A nanobody against a DUF4274 domain-containing protein

The starting design is a 113-residue nanobody that sits against a DUF4274 domain-containing protein from Gammaproteobacteria, making most of its contacts through CDR2. All structures and binding effects here come from computation, not measurement.

Target sequence: MTLFIHVPRDATPETLWHMCLDYNWDDGFAFPQAIADHPNCDLAVALELFWLSNAISIYLGEVSNGAYNADWRCFCSSITQRILSGHYVQGATSFQVPLTKVQIYKYRKLGVPSLLLGGSWSV

Starting nanobody: EVQLVESGGGVVQPGGSLRLSCVASRIPRPIYFMAWYRQTPGNQRDWLATINIRGLKLYADSVKGRFTVSRDNAKNTVYLQMNSLRPEDTALYYCRDDLNGYWGQGTLVTVSS

Folding the sequences together gives this model.
Amino acid sequence: MTLFIHVPRDATPETLWHMCLDYNWDDGFAFPQAIADHPNCDLAVALELFWLSNAISIYLGEVSNGAYNADWRCFCSSITQRILSGHYVQGATSFQVPLTKVQIYKYRKLGVPSLLLGGSWSV
Amino acid sequence: EVQLVESGGGVVQPGGSLRLSCVASRIPRPIYFMAWYRQTPGNQRDWLATINIRGLKLYADSVKGRFTVSRDNAKNTVYLQMNSLRPEDTALYYCRDDLNGYWGQGTLVTVSS
């Protein structure tokens, strides 16, 4: 079953979050972009998109780019810029970064902002 | 301790194919991000491909269209299918759990007549 590129206008942040987790990213970036653009996309959903897209690797410069990954790079740069500029607001949904405490410490030492690591927001 | 074991390397003629496997053990979890790298003597490891738990697949330009990454989460295994191999693909191939930073020991691929 192919996932349709349709995100209900009234989708809650929780619904958006489930859609991120259920999506097969081999199907491209149009659907993740629709979630990122959704008026109810909150900070937790945006952070899930950041980590599911592997945007951390672009942020750290660990993955060489190329013409074949242009859509990926565009998505990752956009979501990262939006998160760091405060585009997304905190909501009731919480985000758990998919890292151990040791790995979080390592990323902090590499200069990764706490906001990307699930920092000091309400949950 | 997490242990990653690569296998499937060998000697193949130019134009040939090989499938590499990377099996993770001692962690009862799906690997969130797994990546393939390769290294020639005297050089740093070059990233080739990445796959995550949700189907994201990324490729370096040097291998796009020739290499395909895939996974079997039930077996904690990631594969690298290498087609249309060239002599310049000769290298030691490594898998890496990119989030945890663990490396396998590598499997040697030699492409020669």

Numbering runs sequentially along each chain and follows no antibody scheme. In CDR2, the binder's Asn52 hydrogen-bonds to the backbone of target Leu52, while Arg54 reaches target Leu21, Trp25 and Leu52. Binder Leu56 rests against target Trp25, Phe29 and Ser53, Lys57 forms a salt bridge with target Asp26, and Leu58 meets target Trp72.

In CDR1, Tyr32 touches target Leu52 and Pro98, and Phe33 touches target Trp51 and Asn54. In CDR3, the binder's Leu99 lies against the target's Pro98 and Leu99. Framework residues meet the target loop from Val63 to Tyr68. Each mutant is built on the current lead, meaning the best design so far, and compared with it.

The first mutant changes phenylalanine 33 to tyrosine and glycine 55 to tyrosine, and predicted binding improves. Tyr33 keeps the ring contacts with target Trp51 and Asn54, adds target Ile56, and hydrogen-bonds to the Trp51 backbone. Tyr55 leans on target Asn24, whereas the glycine made a backbone hydrogen bond with target Asp26. Binder Arg54 also gains hydrogen bonds to the backbone of target Asp22 and Tyr23. The substitutions cannot be credited separately, and both go forward in the new lead.

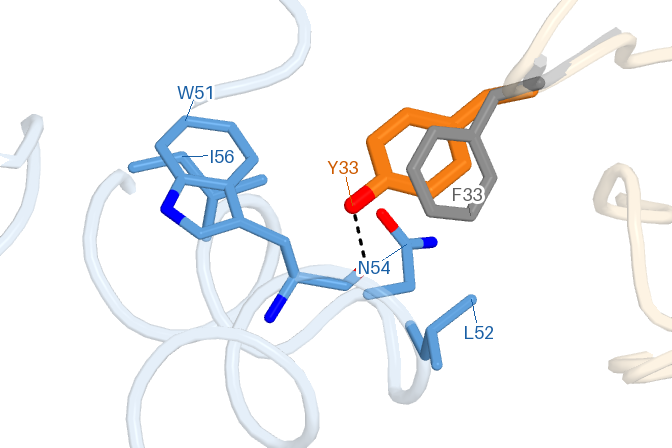
Phenylalanine 33 to tyrosine beside target Trp51, Asn54 and Ile56, with the old side chain in gray, the new one in orange and target residues in blue. In every panel, a dashed line is a polar contact in that particular model; the discussion ignores those that don't recur across predictions.

If arginine 54 is changed to serine, binding is predicted to drop sharply. The arginine hydrogen-bonds to the backbone of target Leu21, Asp22 and Tyr23 and lies against target Asp22 and Leu52. Serine is probably too short to reach them, and it contacts only target Trp25. CDR3 also loses its hydrogen bonds to target Gln103, although binder Tyr32 gains one to target Glu48.

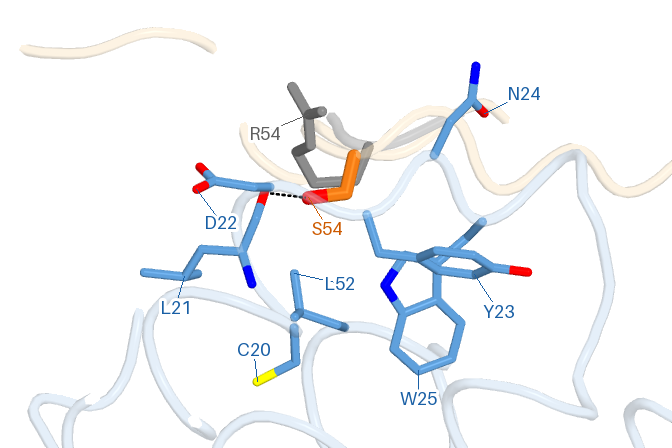
Arginine 54 to serine, with target residues Cys20 through Trp25 and Leu52.

In the arginine 54 to leucine mutant, the modelled association is weaker than in the current lead. Leucine fits against target Leu21, Trp25 and Leu52, but its side chain cannot donate hydrogen bonds, and binder Asn100 loses its bond to target Gln103. The loss is smaller than with serine, suggesting that nonpolar bulk replaces part of what arginine provides.

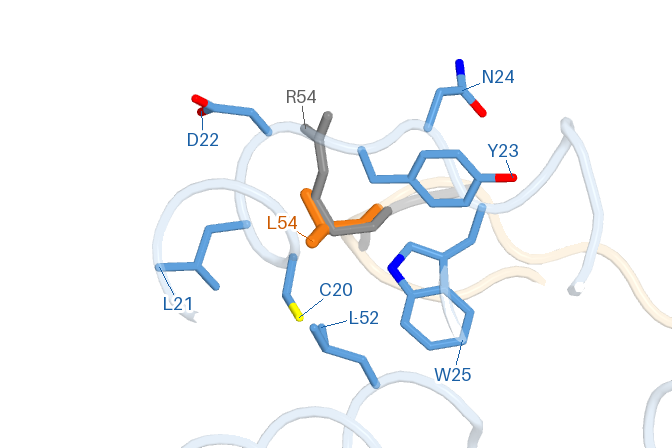
Arginine 54 to leucine, near target Leu21, Asp22, Tyr23, Trp25 and Leu52.

When you change leucine 56 to phenylalanine and lysine 57 to isoleucine, predicted affinity falls steeply. The mutant has no reliable placement on the target, so its contacts are unknown. A ring may crowd the leucine's place by target Trp25, Phe29 and Ser53, and isoleucine cannot form a salt bridge with target Asp26. Either could be responsible.

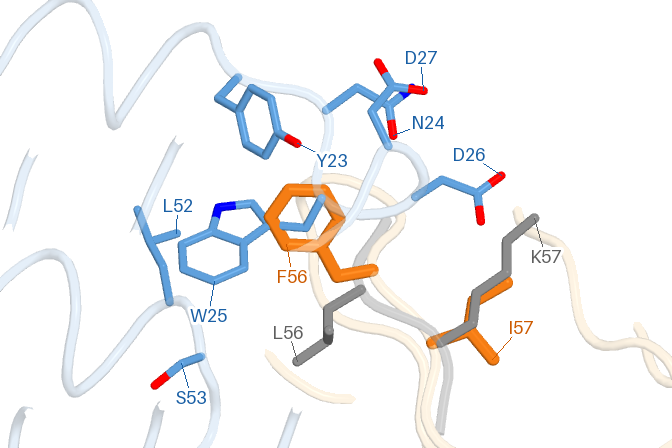
Leucine 56 to phenylalanine and lysine 57 to isoleucine, laid onto the earlier design's pose near target Trp25, Asp26 and Ser53.

With leucine 56 changed to proline, the binder is expected to bind far less tightly. Its position on the target is again uncertain, this time after a single substitution. Proline has less reach toward target Trp25 and Phe29 and restricts the backbone, so it may disturb both the packing and the shape of CDR2.

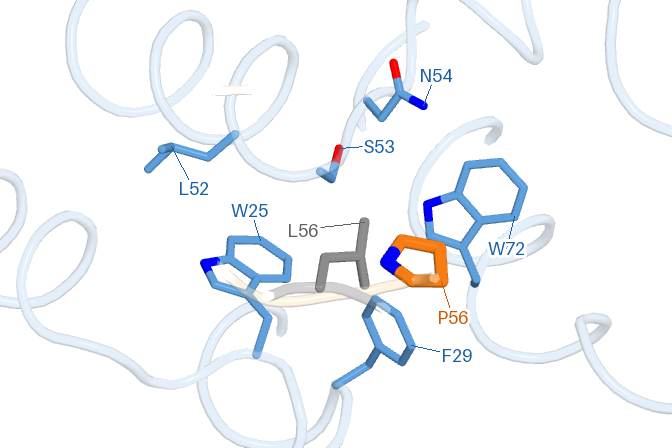
Leucine 56 to proline, with target Trp25, Phe29, Leu52 and Ser53.

Predicted binding is essentially unchanged after tyrosine 59 to asparagine. In the current lead, the tyrosine has no consistent contact with the target, so there may be little to lose. Asn59 touches target Tyr68, while binder Asn100 loses its hydrogen bond to target Gln103. The lead keeps its tyrosine.

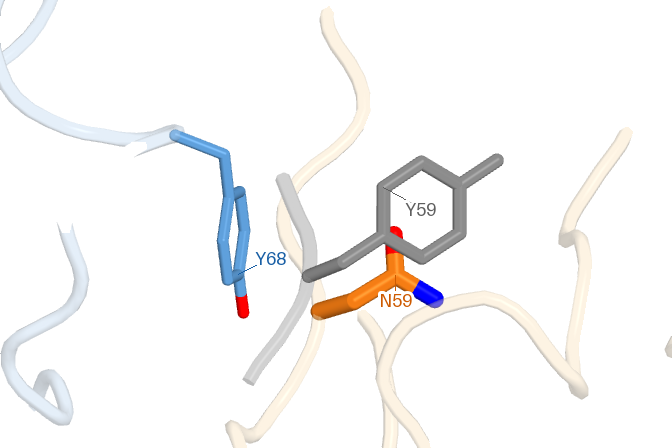
Tyrosine 59 to asparagine, next to target Tyr68.

If tyrosine 33 becomes leucine and arginine 54 becomes histidine, computed binding goes down. Leu33 retains only target Asn54, giving up Trp51 and Ile56. His54 still hydrogen-bonds to the backbone of target Leu21, but not to Asp22 or Tyr23. Both losses may contribute, and new hydrogen bonds from binder Asp61 to the backbone of target Ala67 and Tyr68 apparently do not compensate.

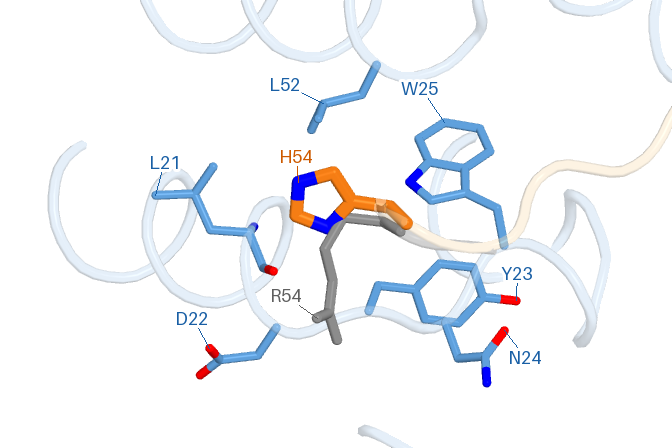
Arginine 54 to histidine, with target Leu21 through Trp25 and Leu52.

The leucine 99 to valine mutant is predicted to hold the target more weakly than the current lead does. Valine keeps the contact with target Leu99 and the backbone hydrogen bond to target Gln103, but no longer reaches target Pro98. Binder Asn100 also loses its bond to Gln103, while binder Tyr32 gains contacts with target Glu48 and Leu52. Leucine's extra length seems useful on this nonpolar patch.

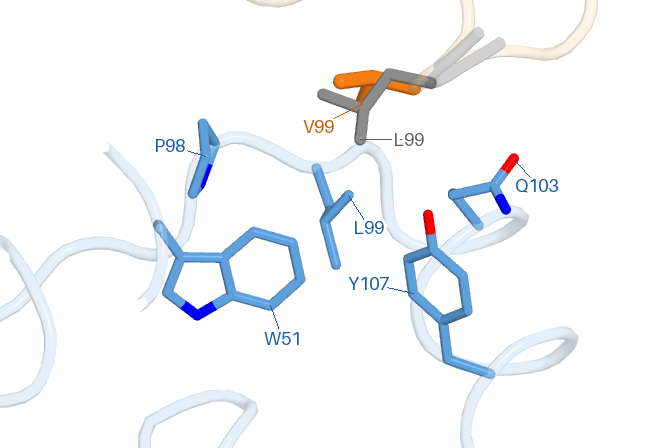
Leucine 99 to valine, among target Trp51, Pro98, Leu99 and Gln103.

When you change arginine 54 to glycine, modelled affinity falls a long way. Only the backbone hydrogen bond with target Trp25 survives at this position, and neighboring Tyr55 loses contact with target Asn24. Binder Tyr32 and Leu99 pick up contacts elsewhere, but as with serine, a small residue appears unable to replace arginine's reach.

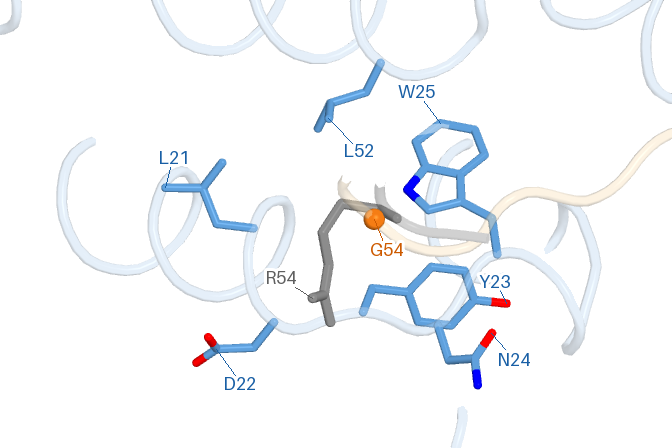
Arginine 54 to glycine, beside target Leu21 through Trp25 and Leu52.

With tyrosine 33 to proline and leucine 58 to asparagine, the binder is expected to bind much less tightly. Pro33 only grazes target Asn54, while Asn58 still meets target Trp72. The binder shifts, loosening its contacts with target Asp26, Leu52 and Gln103. Losing the aromatic ring is a plausible cause, though the two substitutions are not separated.

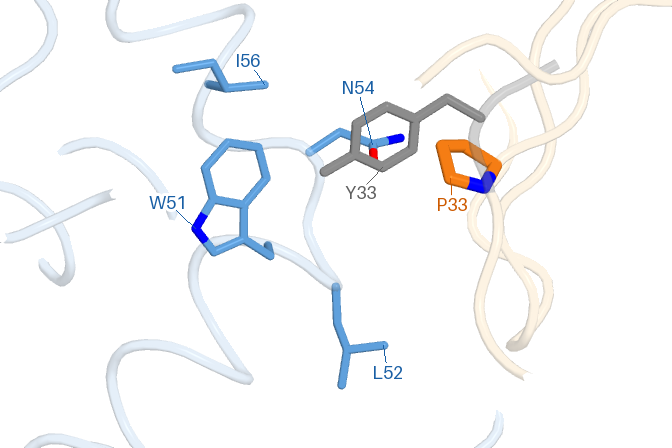
Tyrosine 33 to proline, with target Trp51, Asn54 and Ile56.

Binding after asparagine 100 to leucine is predicted to improve. Asn100 hydrogen-bonds to target Gln103, and Leu100 holds the same partner through its own backbone. A polar side chain therefore seems unnecessary here, although this small change in contacts does not fully explain the gain. The mutant becomes the current lead.

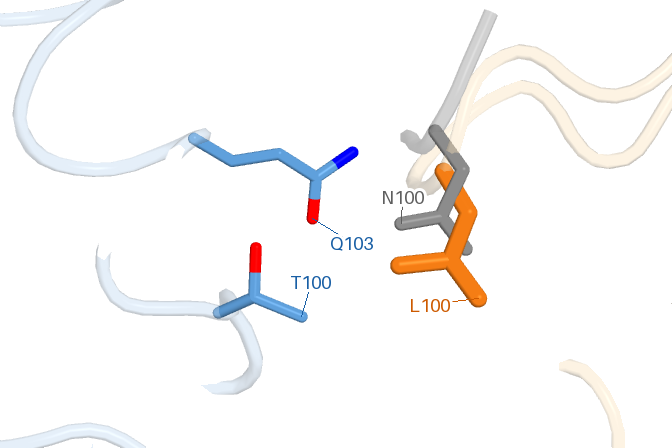
Asparagine 100 to leucine, near target Thr100 and Gln103.

If tyrosine 33 returns to phenylalanine and leucine 58 becomes histidine, predicted binding goes down sharply. No dependable binding arrangement emerges. Phenylalanine lacks the hydroxyl that can bond to the backbone of target Trp51, and histidine replaces a nonpolar contact with target Trp72. The starting design accommodates Phe33, which casts suspicion on His58 or the combination without settling the matter.

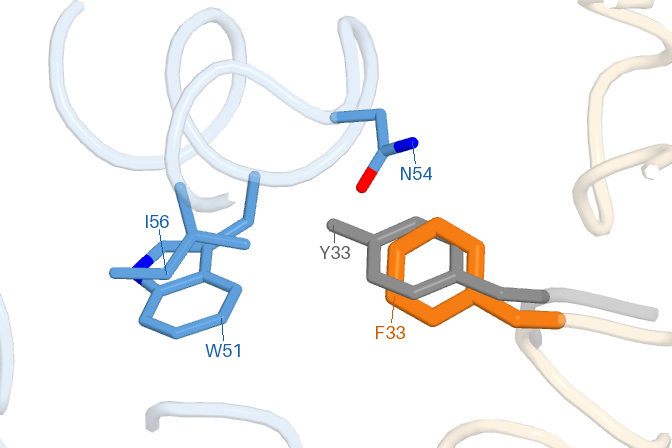
Tyrosine 33 to phenylalanine, beside target Trp51, Asn54 and Ile56.

In the asparagine 52 to threonine mutant, the computed association is stronger than in the current lead. Yet Thr52 gives up the hydrogen bond to the backbone of target Leu52 and only brushes target Leu52 and Asn54. The contacts do not explain the gain, though a branched side chain might help shape CDR2. This substitution is carried forward.

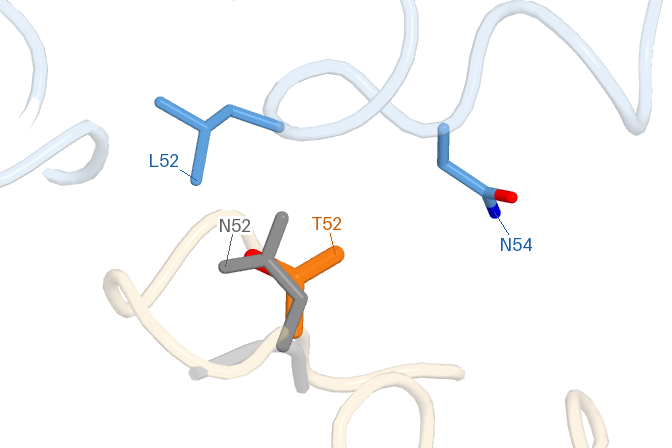
Asparagine 52 to threonine, with target Leu52 and Asn54.

When you change tyrosine 59 to tryptophan, predicted affinity holds about steady. In this lead, position 59 hydrogen-bonds through its backbone to target Asn69. Tryptophan keeps that bond and adds contact with target Tyr68. As with asparagine, touching Tyr68 brings no evident benefit, and the lead is unchanged.

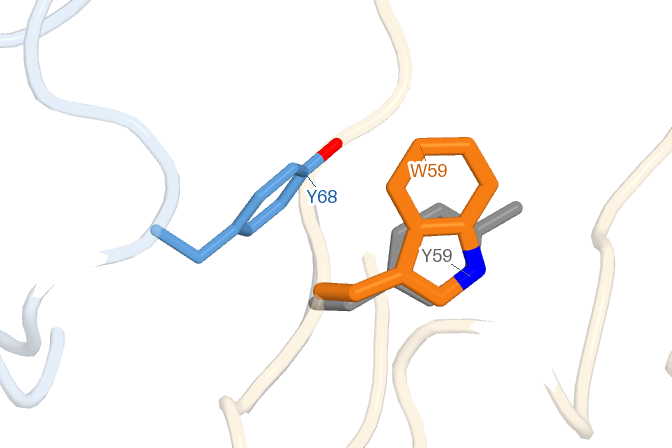
Tyrosine 59 to tryptophan, next to target Tyr68.

With tyrosine 32 to arginine and leucine 56 to serine, the binder is expected to bind far more loosely. It cannot be placed on the target with confidence. Arginine puts a charge where a ring lay against target Trp51 and Pro98, and serine removes nonpolar bulk beside target Trp25 and Phe29. Either change could account for the result.

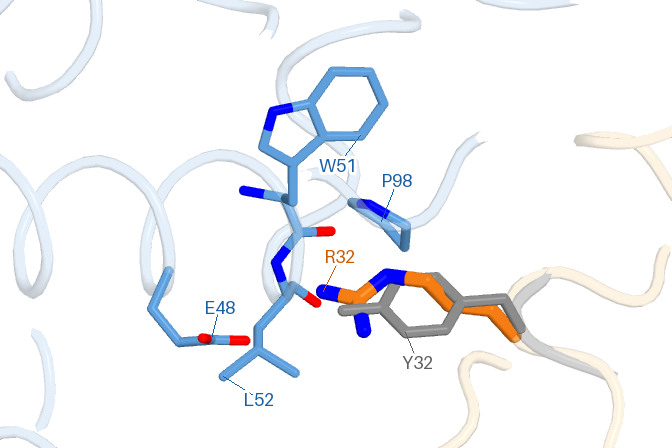
Tyrosine 32 to arginine, laid onto the earlier design's pose near target Glu48, Trp51, Leu52 and Pro98.

Modelled binding after leucine 58 to threonine is about the same. Threonine still meets target Trp72, which suggests that a smaller branched residue suffices here. Neighboring Lys57 loses its packing against target Asp26 at no apparent cost. The lead retains leucine.

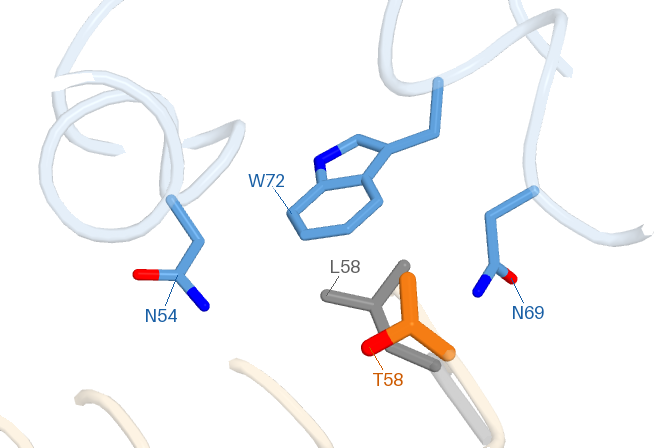
Leucine 58 to threonine, among target Asn54, Asn69 and Trp72.

If arginine 54 becomes histidine and tyrosine 59 becomes asparagine, binding is predicted to go down. His54 again bonds to the backbone of target Leu21 but misses Asp22 and Tyr23. Asn59 keeps the backbone bond to target Asn69 and touches target Tyr68. Since Asn59 alone made little difference in an earlier lead, histidine is the likelier cause.

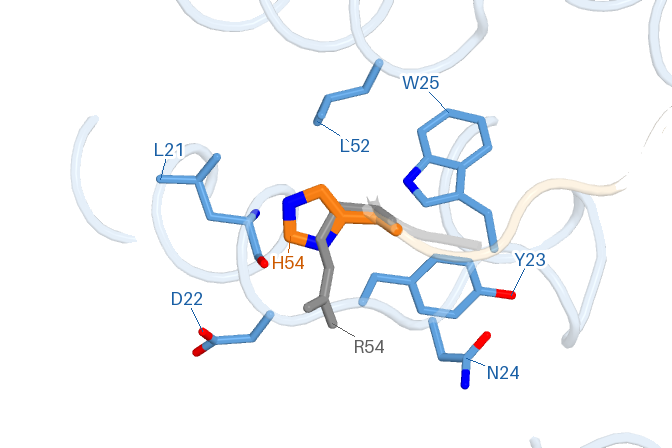
Arginine 54 to histidine, near target Leu21, Asp22, Tyr23, Trp25 and Leu52.

The threonine 50 to isoleucine mutant is predicted to bind about as strongly as the current lead. Both side chains make only glancing contact with target Asn54, so the change in polarity probably matters little. Binder Leu58 gains a contact with target Asn69, but the substitution is not kept.

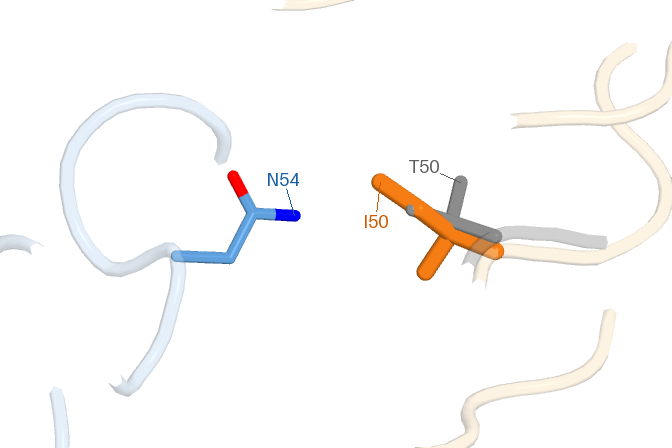
Threonine 50 to isoleucine, beside target Asn54.

The best design overall combines phenylalanine 33 to tyrosine, asparagine 52 to threonine, glycine 55 to tyrosine and asparagine 100 to leucine. It is predicted to bind far better than the starting design, and its interface is modelled with confidence.

Final nanobody: EVQLVESGGGVVQPGGSLRLSCVASRIPRPIYYMAWYRQTPGNQRDWLATITIRYLKLYADSVKGRFTVSRDNAKNTVYLQMNSLRPEDTALYYCRDDLLGYWGQGTLVTVSS

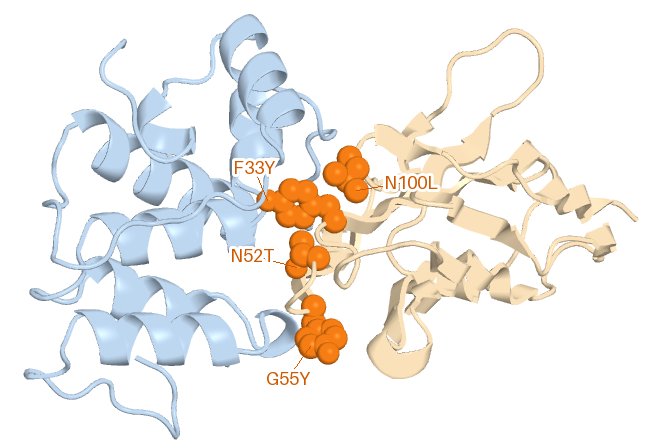
The final complex, with the target in pale blue, the binder in pale orange and the side chains that differ from the start as orange spheres.

The predictions favor a binder anchored by CDR2. Position 54 does best with arginine, whose long hydrogen-bonding side chain reaches the backbone of target Leu21, Asp22 and Tyr23. Leucine at 56 suits the aromatic patch at target Trp25 and Phe29, and lysine at 57 complements target Asp26, although it is never changed alone. Threonine is favored over asparagine at 52 for reasons that remain unclear.

Around that core, the predictions favor tyrosines at 33 and 55 as a pair, facing target Trp51 and Asn24 respectively. They also favor leucine at 99, long enough to reach target Pro98, and leucine at 100 against target Gln103. Positions 50 and 59 tolerate the alternatives tried, and 58 accepts threonine. The changes to avoid are shortening the side chain at 54 or 99 and putting proline at 56. Other replacements at 56 and loss of the ring at 32 or 33 also look risky, though that evidence comes only from double mutants.